# Substitutions in a minibinder against peptide-methionine (R)-S-oxide reductase

The target was peptide-methionine (R)-S-oxide reductase from Rhabditida.

Target sequence: MLNQNPPGPDDVGLKKLGEVKNPKEVSPSEWKKVLPAETYEVARNAGTEAPFSGAYDKFFEKGRYVCLCCGAELFNSDSKYWSGCGWPAFSKSVDNDLNIVRIEDNSHGMKRVEVRCKKCDAHLGHVFDDGPKETGERYCINSVCMAFEKKED

Starting binder sequence: GGGYLEPDSPEFRKIVRERVKDMTEEQLEDLLENIEIKKRKLEEADSPEEKRFYRIKLGQRQEFLKHYRKYLRKRNQ

Predicted starting complex, target first:
């Protein structure tokens, strides 16, 4: 089992690459050098996180979740809820998908909607229409793809 | 993702038994709502793949509820 403590702002991959103006221009080999191995496999190389294995399953601190690859703001803790599915779940994204792109995928006989980071194209997870009544949506996100920034007073 | 643990598998039940010890009343309410949503989704499912998806999701949540109730009974004895 890899480290279960949540990554923080200093763990963001893009910060480790020095000055990069467009995160979409970062190569796979550059990402591999600066990301944890599991993050690289899930976010950049089509892997998926095992259920109930990530840092955020029992984590409900106040703050914001950012893309571990590039630092783009993705979710607020206010929308995090416990879905019982083994991955972190959010009922909505920051500013109605400000930094999220939805990609429809019907390839496996079931309609699924992939979500990716808009800034760097990292795979984040999926969004489903079986969420809480507030929004009806469930963003099911791989915990290794996010860093957490705790909100201070 | 790709690792859907069957609700009746020993691996999943072990996870559930440990996790229910930390459940809050708010999480119980979330769980009950999720069960009802998954029941409706299963009834509405049109494809075998979608039916399997929601059967697993519903079953997992039902295992959580069952073990949580069992945990509470033991704690209250």
């Amino acid at each position: 089992m890899l480290n279960q403590n949540p990554p923080g702002p200093d763990d963001v991959g893009l910060k480790k690459l020095g000055e990069v103006k467009n995160p979409k221009e970062v190569s796979p080999s550059e990402w591999k050098k600066v990301l944890p191995a599991e993050t690289y496999e899930v976010a950049r190389n089509a892997g998926t996180e095992a259920p109930f294995s990530g840092a955020y399953d029992k984590f409900f601190e106040k703050g914001r979740y950012v893309c571990l690859c590039c630092g783009a703001e993705l979710f607020n803790s206010d929308s995090k809820y416990w879905s019982g599915c083994g991955w972190p779940a959010f009922s909505k994204s920051v500013d109605n998908d400000l930094n999220i792109v939805r990609i429809e995928d019907n390839s496996h006989g079931m309609k699924r909607v992939e979500v990716r980071c808009k800034k760097c194209d990292a795979h984040l997870g999926h969004v489903f229409d079986d969420g809480p009544k507030e929004t009806g949506e469930r963003y099911c996100i791989n915990s290794v793809c996010m860093a957490f920034e705790k909100k201070e007073d | 993702g790709g690792g859907y643990l069957e609700p009746d598998s020993p691996e999943f039940r072990k996870i559930v038994r440990e996790r229910v010890k930390d459940m809050t009343e708010e999480q119980l309410e979330d769980l009950l709502e999720n069960i009802e949503i998954k029941k409706r989704k299963l009834e509405e499912a049109d494809s075998p793949e979608e039916k399997r998806f929601y059967r697993i999701k519903l079953g997992q949540r039902q295992e959580f509820l069952k073990h949580y109730r069992k945990y509470l009974r033991k704690r209250n004895q």

All structures and binding effects were computed rather than measured, with a model scoring each interface.

## 1. G2L

Binder G2, in the N-terminal loop, only grazed target T48. With leucine there, predicted binding was weaker, and the starting sequence remained the template. The model could not place this design reliably, so no contacts explained the loss.

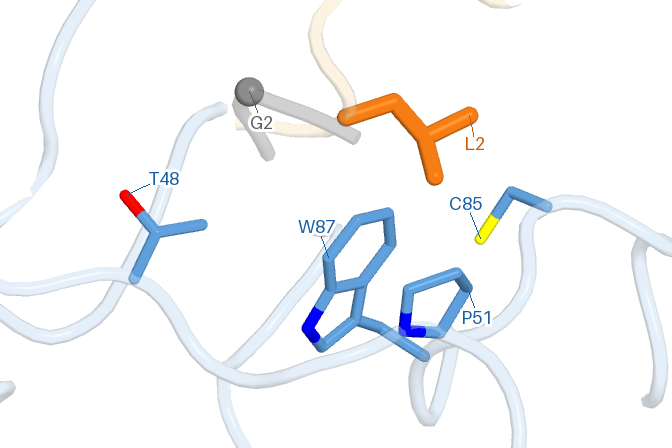
G2L, with the old residue in gray, the new side chain in orange, and target T48, P51, C85 and W87 in blue. Only one of the repeated predictions is pictured each time, with dashes for its possible hydrogen bonds; some don't hold up in repeat predictions, and the text doesn't count them.

## 2. G1K and L31K

Lysines replaced binder G1, which brushed target T48, and L31, which lay against target W82 from helix 2. The design was inferior by the score and was dropped. Its pose was uncertain. A charge may have suited the tryptophan contact less well than leucine did, but the substitutions were not separated.

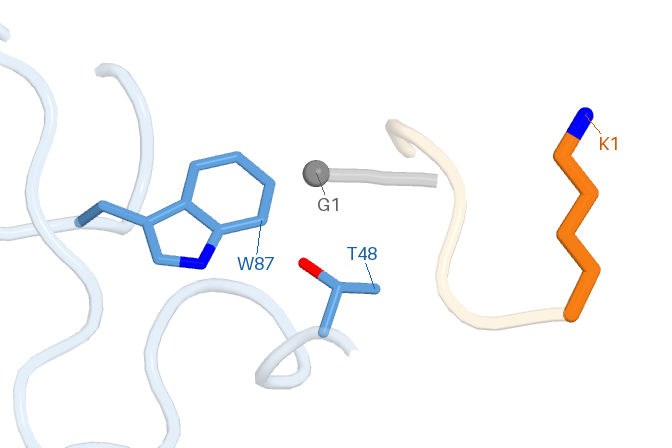
G1K laid onto the template's pose, with target T48 and W87.

## 3. E33K and K41A

On binder helix 2, E33 skimmed target P132 and K133, while K41 formed a salt bridge with target D129 and touched D130. Predicted affinity decreased when both were replaced, so the template stood. No dependable pose emerged. Either losing the salt bridge or bringing a lysine near target K133 could have been responsible.

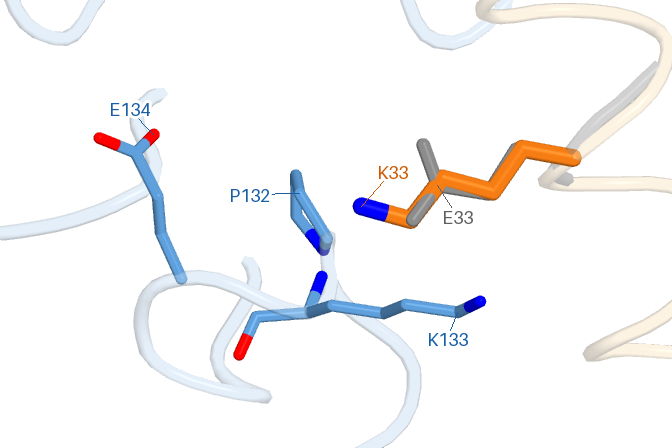
E33K superimposed on the template's pose, with target P132, K133 and E134.

## 4. V16A and D30W

Binder V16, in helix 1, had no consistent target contact, and D30, in helix 2, only just reached target Y81 and W82. The modelled interaction got stronger, and this design became the template.

W30 rested against target Y81 and P132, while A16 stayed out of the interface. Elsewhere, binder N34 gained a hydrogen bond to the backbone of target S83, and binder F64 met target G84. The indole was the likelier cause, since it offers aromatic and proline rings a broad face that aspartate lacks, although it was never tested alone.

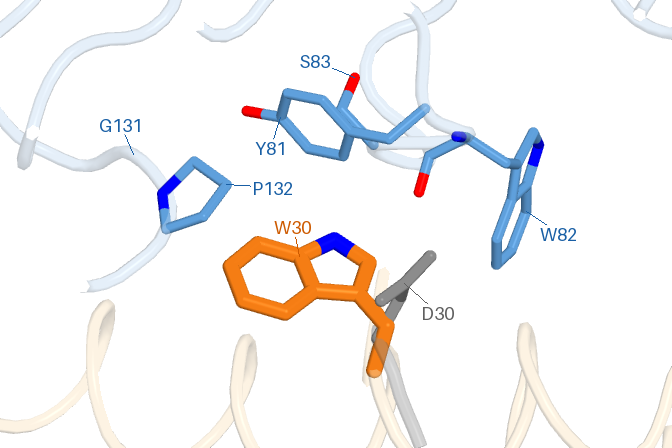
D30W with target Y81, W82, S83, G131 and P132.

## 5. H67F

H67, on binder helix 3, made no lasting contact with the target. Phenylalanine was predicted to be tolerated, with essentially no change, and was not adopted. It found no partner either, which probably explained the indifference.

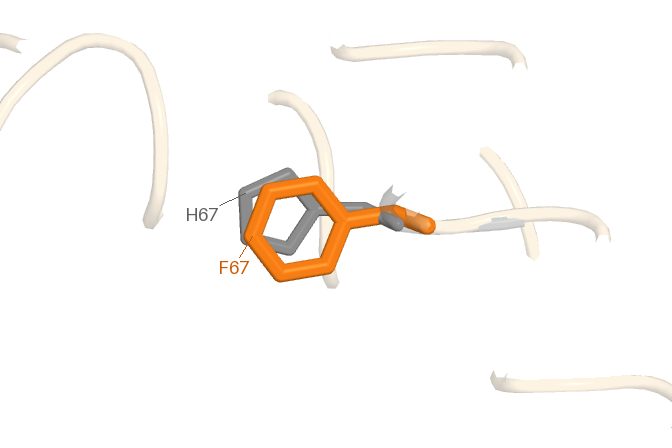
H67F, with no target residue near enough to draw.

## 6. Y54F

This substitution removed the hydroxyl from binder Y54, whose side chain reached from helix 3 to target D130. It was predicted to be damaging and was discarded. The design had no reliable pose, but the loss suggested a role for the hydroxyl, plausibly as a hydrogen-bond donor to the aspartate.

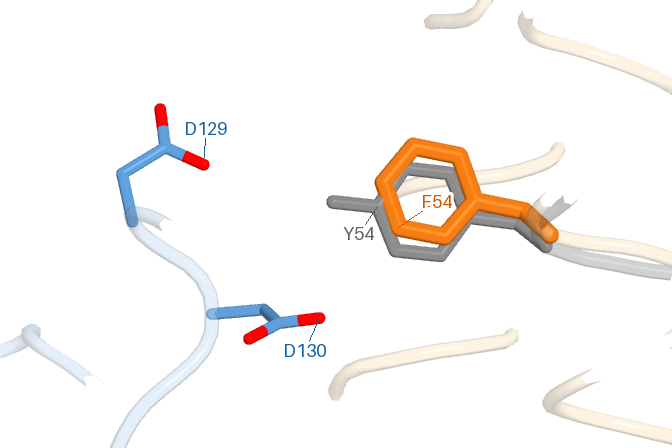
Y54F with target D129 and D130.

## 7. R19H and K41G

Binder R19, in helix 1, formed a salt bridge with target D57 and lay along K58 and W82. Binder K41 paired with target D129 and touched D130. Predicted binding was far weaker after the double substitution, and the template was kept.

The model settled on no convincing arrangement. Both salt bridges were probably lost, since histidine is short and mostly neutral and glycine has no side chain. Glycine may also have loosened helix 2.

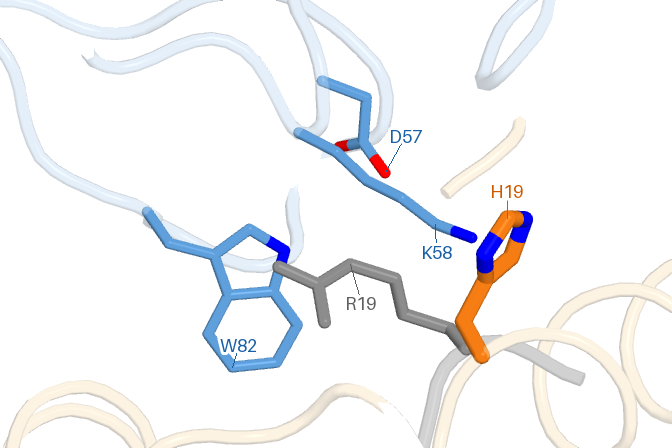
R19H laid onto the template's pose, with target D57, K58 and W82.

## 8. G2A and E50Q

In the current template, binder G2 had no stable contact, and E50, in helix 3, leaned on target M110. The design was about equal by the score and was not carried forward.

A2 remained free and Q50 only grazed M110. Binder K41 gained packing and a backbone hydrogen bond with target D129, while binder R61 came near the like charge of target R138. These shifts may have been minor or may have cancelled.

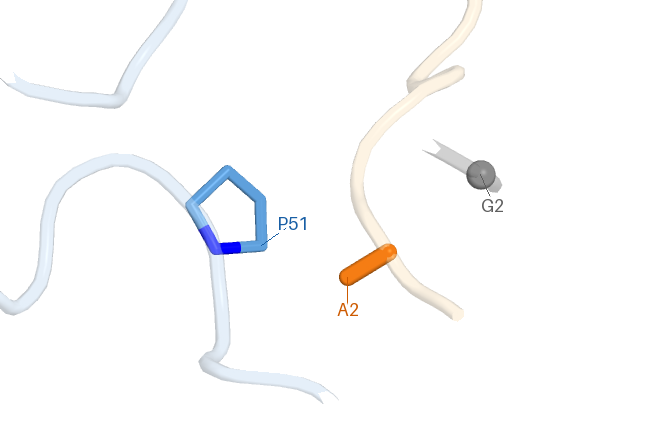
G2A near target P51, with the old binder laid onto the new pose.

## 9. R61M and F64A

Both positions lay on binder helix 3. R61 hydrogen-bonded to the backbone of target S83 and touched G84 and C85, while F64 nestled against target F52, W82 and G84. Predicted affinity decreased sharply, and the pair was rejected.

No trustworthy pose was found. Methionine cannot donate a side-chain hydrogen bond, and alanine cannot fill the space of a ring, so either substitution could have contributed.

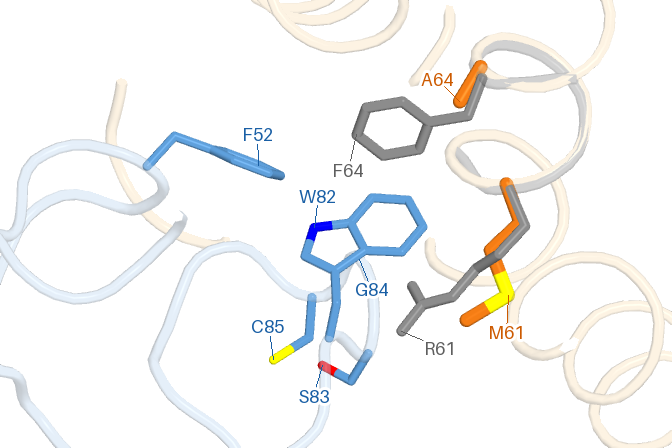
R61M and F64A laid onto the template's pose, with target F52, W82, S83, G84 and C85.

## 10. F12R

Binder F12, in helix 1, sat against target F52. With arginine in its place the modelled interaction got much weaker, so F12 stayed. The design could not be positioned with confidence. Most likely a flexible, charged side chain was a poor replacement in a nonpolar contact between rings.

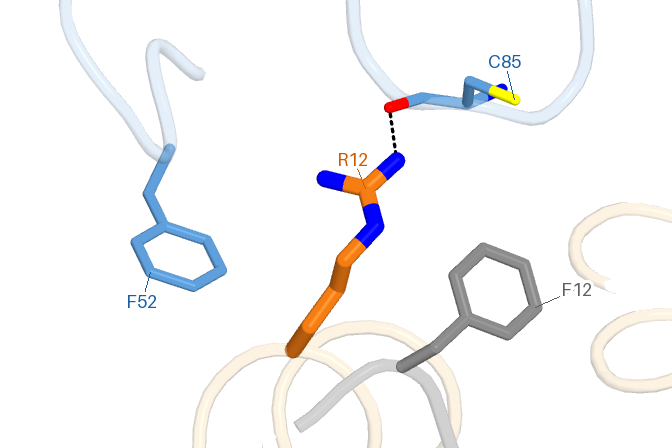
F12R with target F52 and C85.

## 11. K38F

From helix 2, binder K38 engaged target D130 through packing, a salt bridge and a hydrogen bond to its backbone, and also sat near the positive charge of target R138. The phenylalanine design was superior by the score and became the template.

F38 gave up the polar bonds but still lay against D130, and binder K57 now touched target C85. Relief of repulsion from R138, together with a broad nonpolar surface, apparently outweighed the salt bridge.

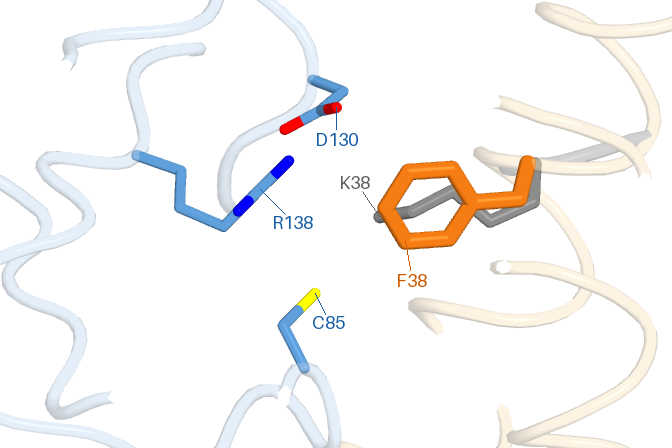
K38F with target C85, D130 and R138.

## 12. R61Q

Binder R61, on helix 3, was hydrogen-bonded to the backbone of target S83. Predicted affinity increased with glutamine, which joined the template.

Q61 bonded to the backbone at both S83 and G84. Binder F38 also reached target C85, while binder R19 lost its packing against target K58. The shorter, neutral amide, able to donate and accept hydrogen bonds, probably matched this loop better. Arginine itself was therefore dispensable, which pointed to lost hydrogen bonding or the missing ring in design 9.

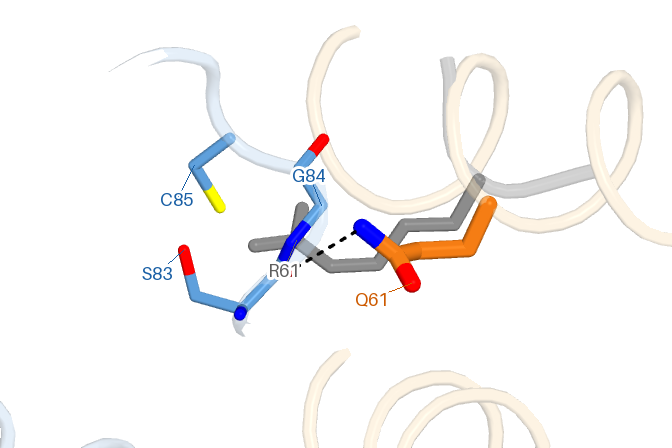
R61Q with target S83, G84 and C85.

## 13. M23I and Q27I

Isoleucines replaced binder M23, in the loop before helix 2, and Q27, within that helix, both of which contacted target W82. The pair was predicted to be severely damaging and was set aside. The pose was unresolved. Perhaps stiff, β-branched side chains could not wrap the indole as the longer originals had, though neither substitution was isolated.

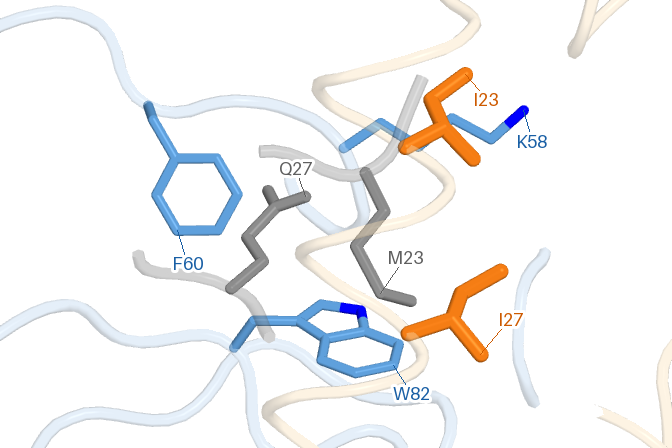
Q27I and M23I laid onto the template's pose, with target K58, F60 and W82.

## 14. K57L and Q60M

On binder helix 3, K57 touched target C85 and held its charge near target R138, while Q60 brushed target G84 and C85. Predicted binding was stronger, and both substitutions entered the template.

L57 and M60 each rested on C85. New hydrogen bonds ran from binder R19 and N34 to the backbones of target F52 and W82, respectively, although R19 also approached the like charge of target K58. The pair probably helped by giving the cysteine nonpolar neighbours and removing another positive charge near R138.

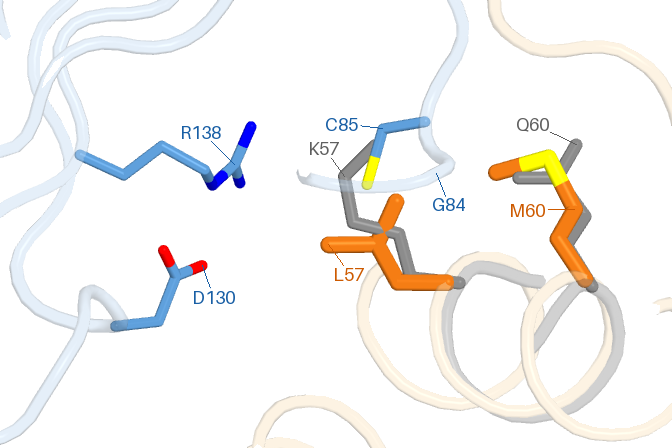
K57L and Q60M with target G84, C85, D130 and R138.

## 15. F38V

Binder F38 spanned target C85 and D130 from helix 2. The valine design was far inferior by the score, and phenylalanine was retained.

V38 made no persistent contact. Binder R19 also lost its bond to the backbone of target F52, and binder E33 let go of target P132 and K133. Being uncharged and nonpolar was evidently insufficient here: the side chain seemed to need reach as well.

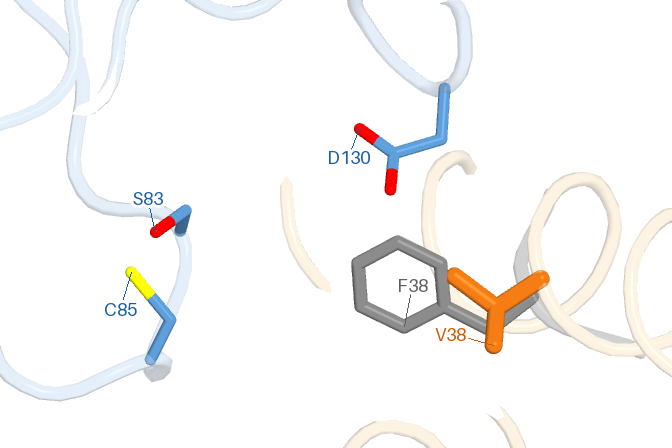
F38V with target S83, C85 and D130.

## 16. R13L and D46K

Neither binder R13, in helix 1, nor D46, in the loop before helix 3, regularly met the target. Predicted affinity was about the same after their replacement, and the template was unchanged. The new residues also stayed clear of the interface, presumably why the altered charges mattered little.

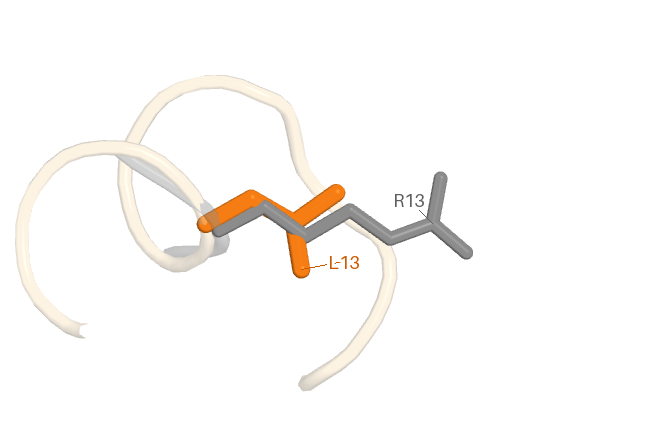
R13L, with no target residue within drawing range.

## 17. K74R

Binder K74, late in helix 3, had no consistent partner on the target. Arginine left the modelled interaction much as it was and was not kept. It preserved the charge and likewise made no steady contact.

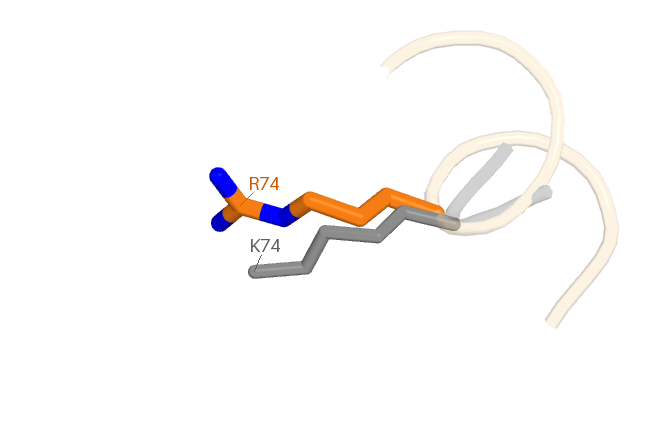
K74R, with no target residue close enough to show.

## 18. G2L and F64Y

Binder G2 lightly touched target T48, and F64 lay against target F52, W82 and G84. Together the substitutions were predicted to be tolerated but brought no clear gain, so the template stood.

L2 reached target H108. Y64 kept W82 and G84 and hydrogen-bonded to the G84 backbone, but left F52. The bonds from binder R19 to target F52 and from binder Q61 to target G84 disappeared, so gains and losses may have balanced. G2L had been damaging by the score in design 1, which suggested that its effect depended on the surrounding sequence.

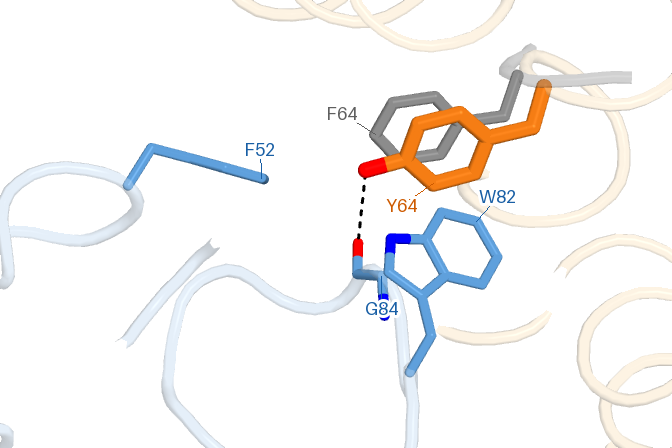
F64Y with target F52, W82 and G84.

## The resulting binder

Design 14 was the best overall, with far stronger predicted binding than the start and a confidently modelled interface. It carried V16A, D30W, K38F, K57L, Q60M and R61Q.

Final sequence: GGGYLEPDSPEFRKIARERVKDMTEEQLEWLLENIEIFKRKLEEADSPEEKRFYRILLGMQQEFLKHYRKYLRKRNQ

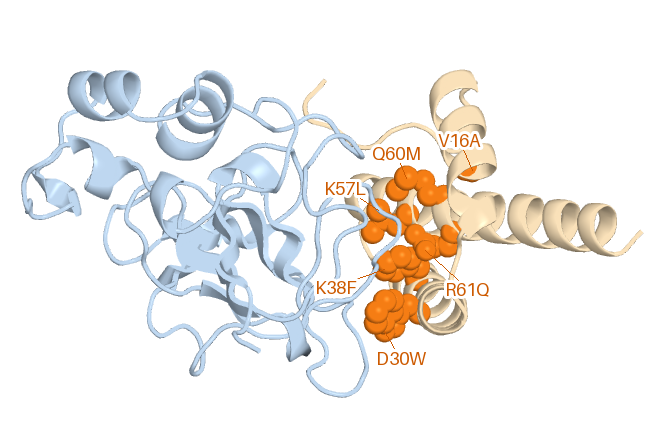
The whole final complex, with the target pale blue, the binder pale orange, and side chains that differ from the start as orange spheres.

## What this target wanted from a binder

The predictions favored substantial nonpolar surfaces against the target's loops. Binder L5, F12, I15 and F64 gathered around target F52, and binder M23, Q27, W30, L31 and F64 around target W82, with W30 also reaching target F60 and Y81. Target C85 was best served by an aromatic ring at binder position 38 and by leucine and methionine, tested together, at 57 and 60.

For polar contacts, they favored neutral amides at binder 34 and 61, facing the target backbone from W82 to G84. Positive charge was retained where binder R19 met target D57 and binder K41 met target D129, although neither was varied alone. Tyrosine was preferred at binder 54, which hydrogen-bonded to target D130 in the final model.

The predictions argued against positive side chains near target R138, a charge in place of binder F12, and a small residue at 38. Paired substitutions cast more tentative doubt on lysine at 31, alanine at 64, and β-branching at 23 and 27. Changes away from the interface, at binder 13, 46, 67 and 74, offered no predicted benefit.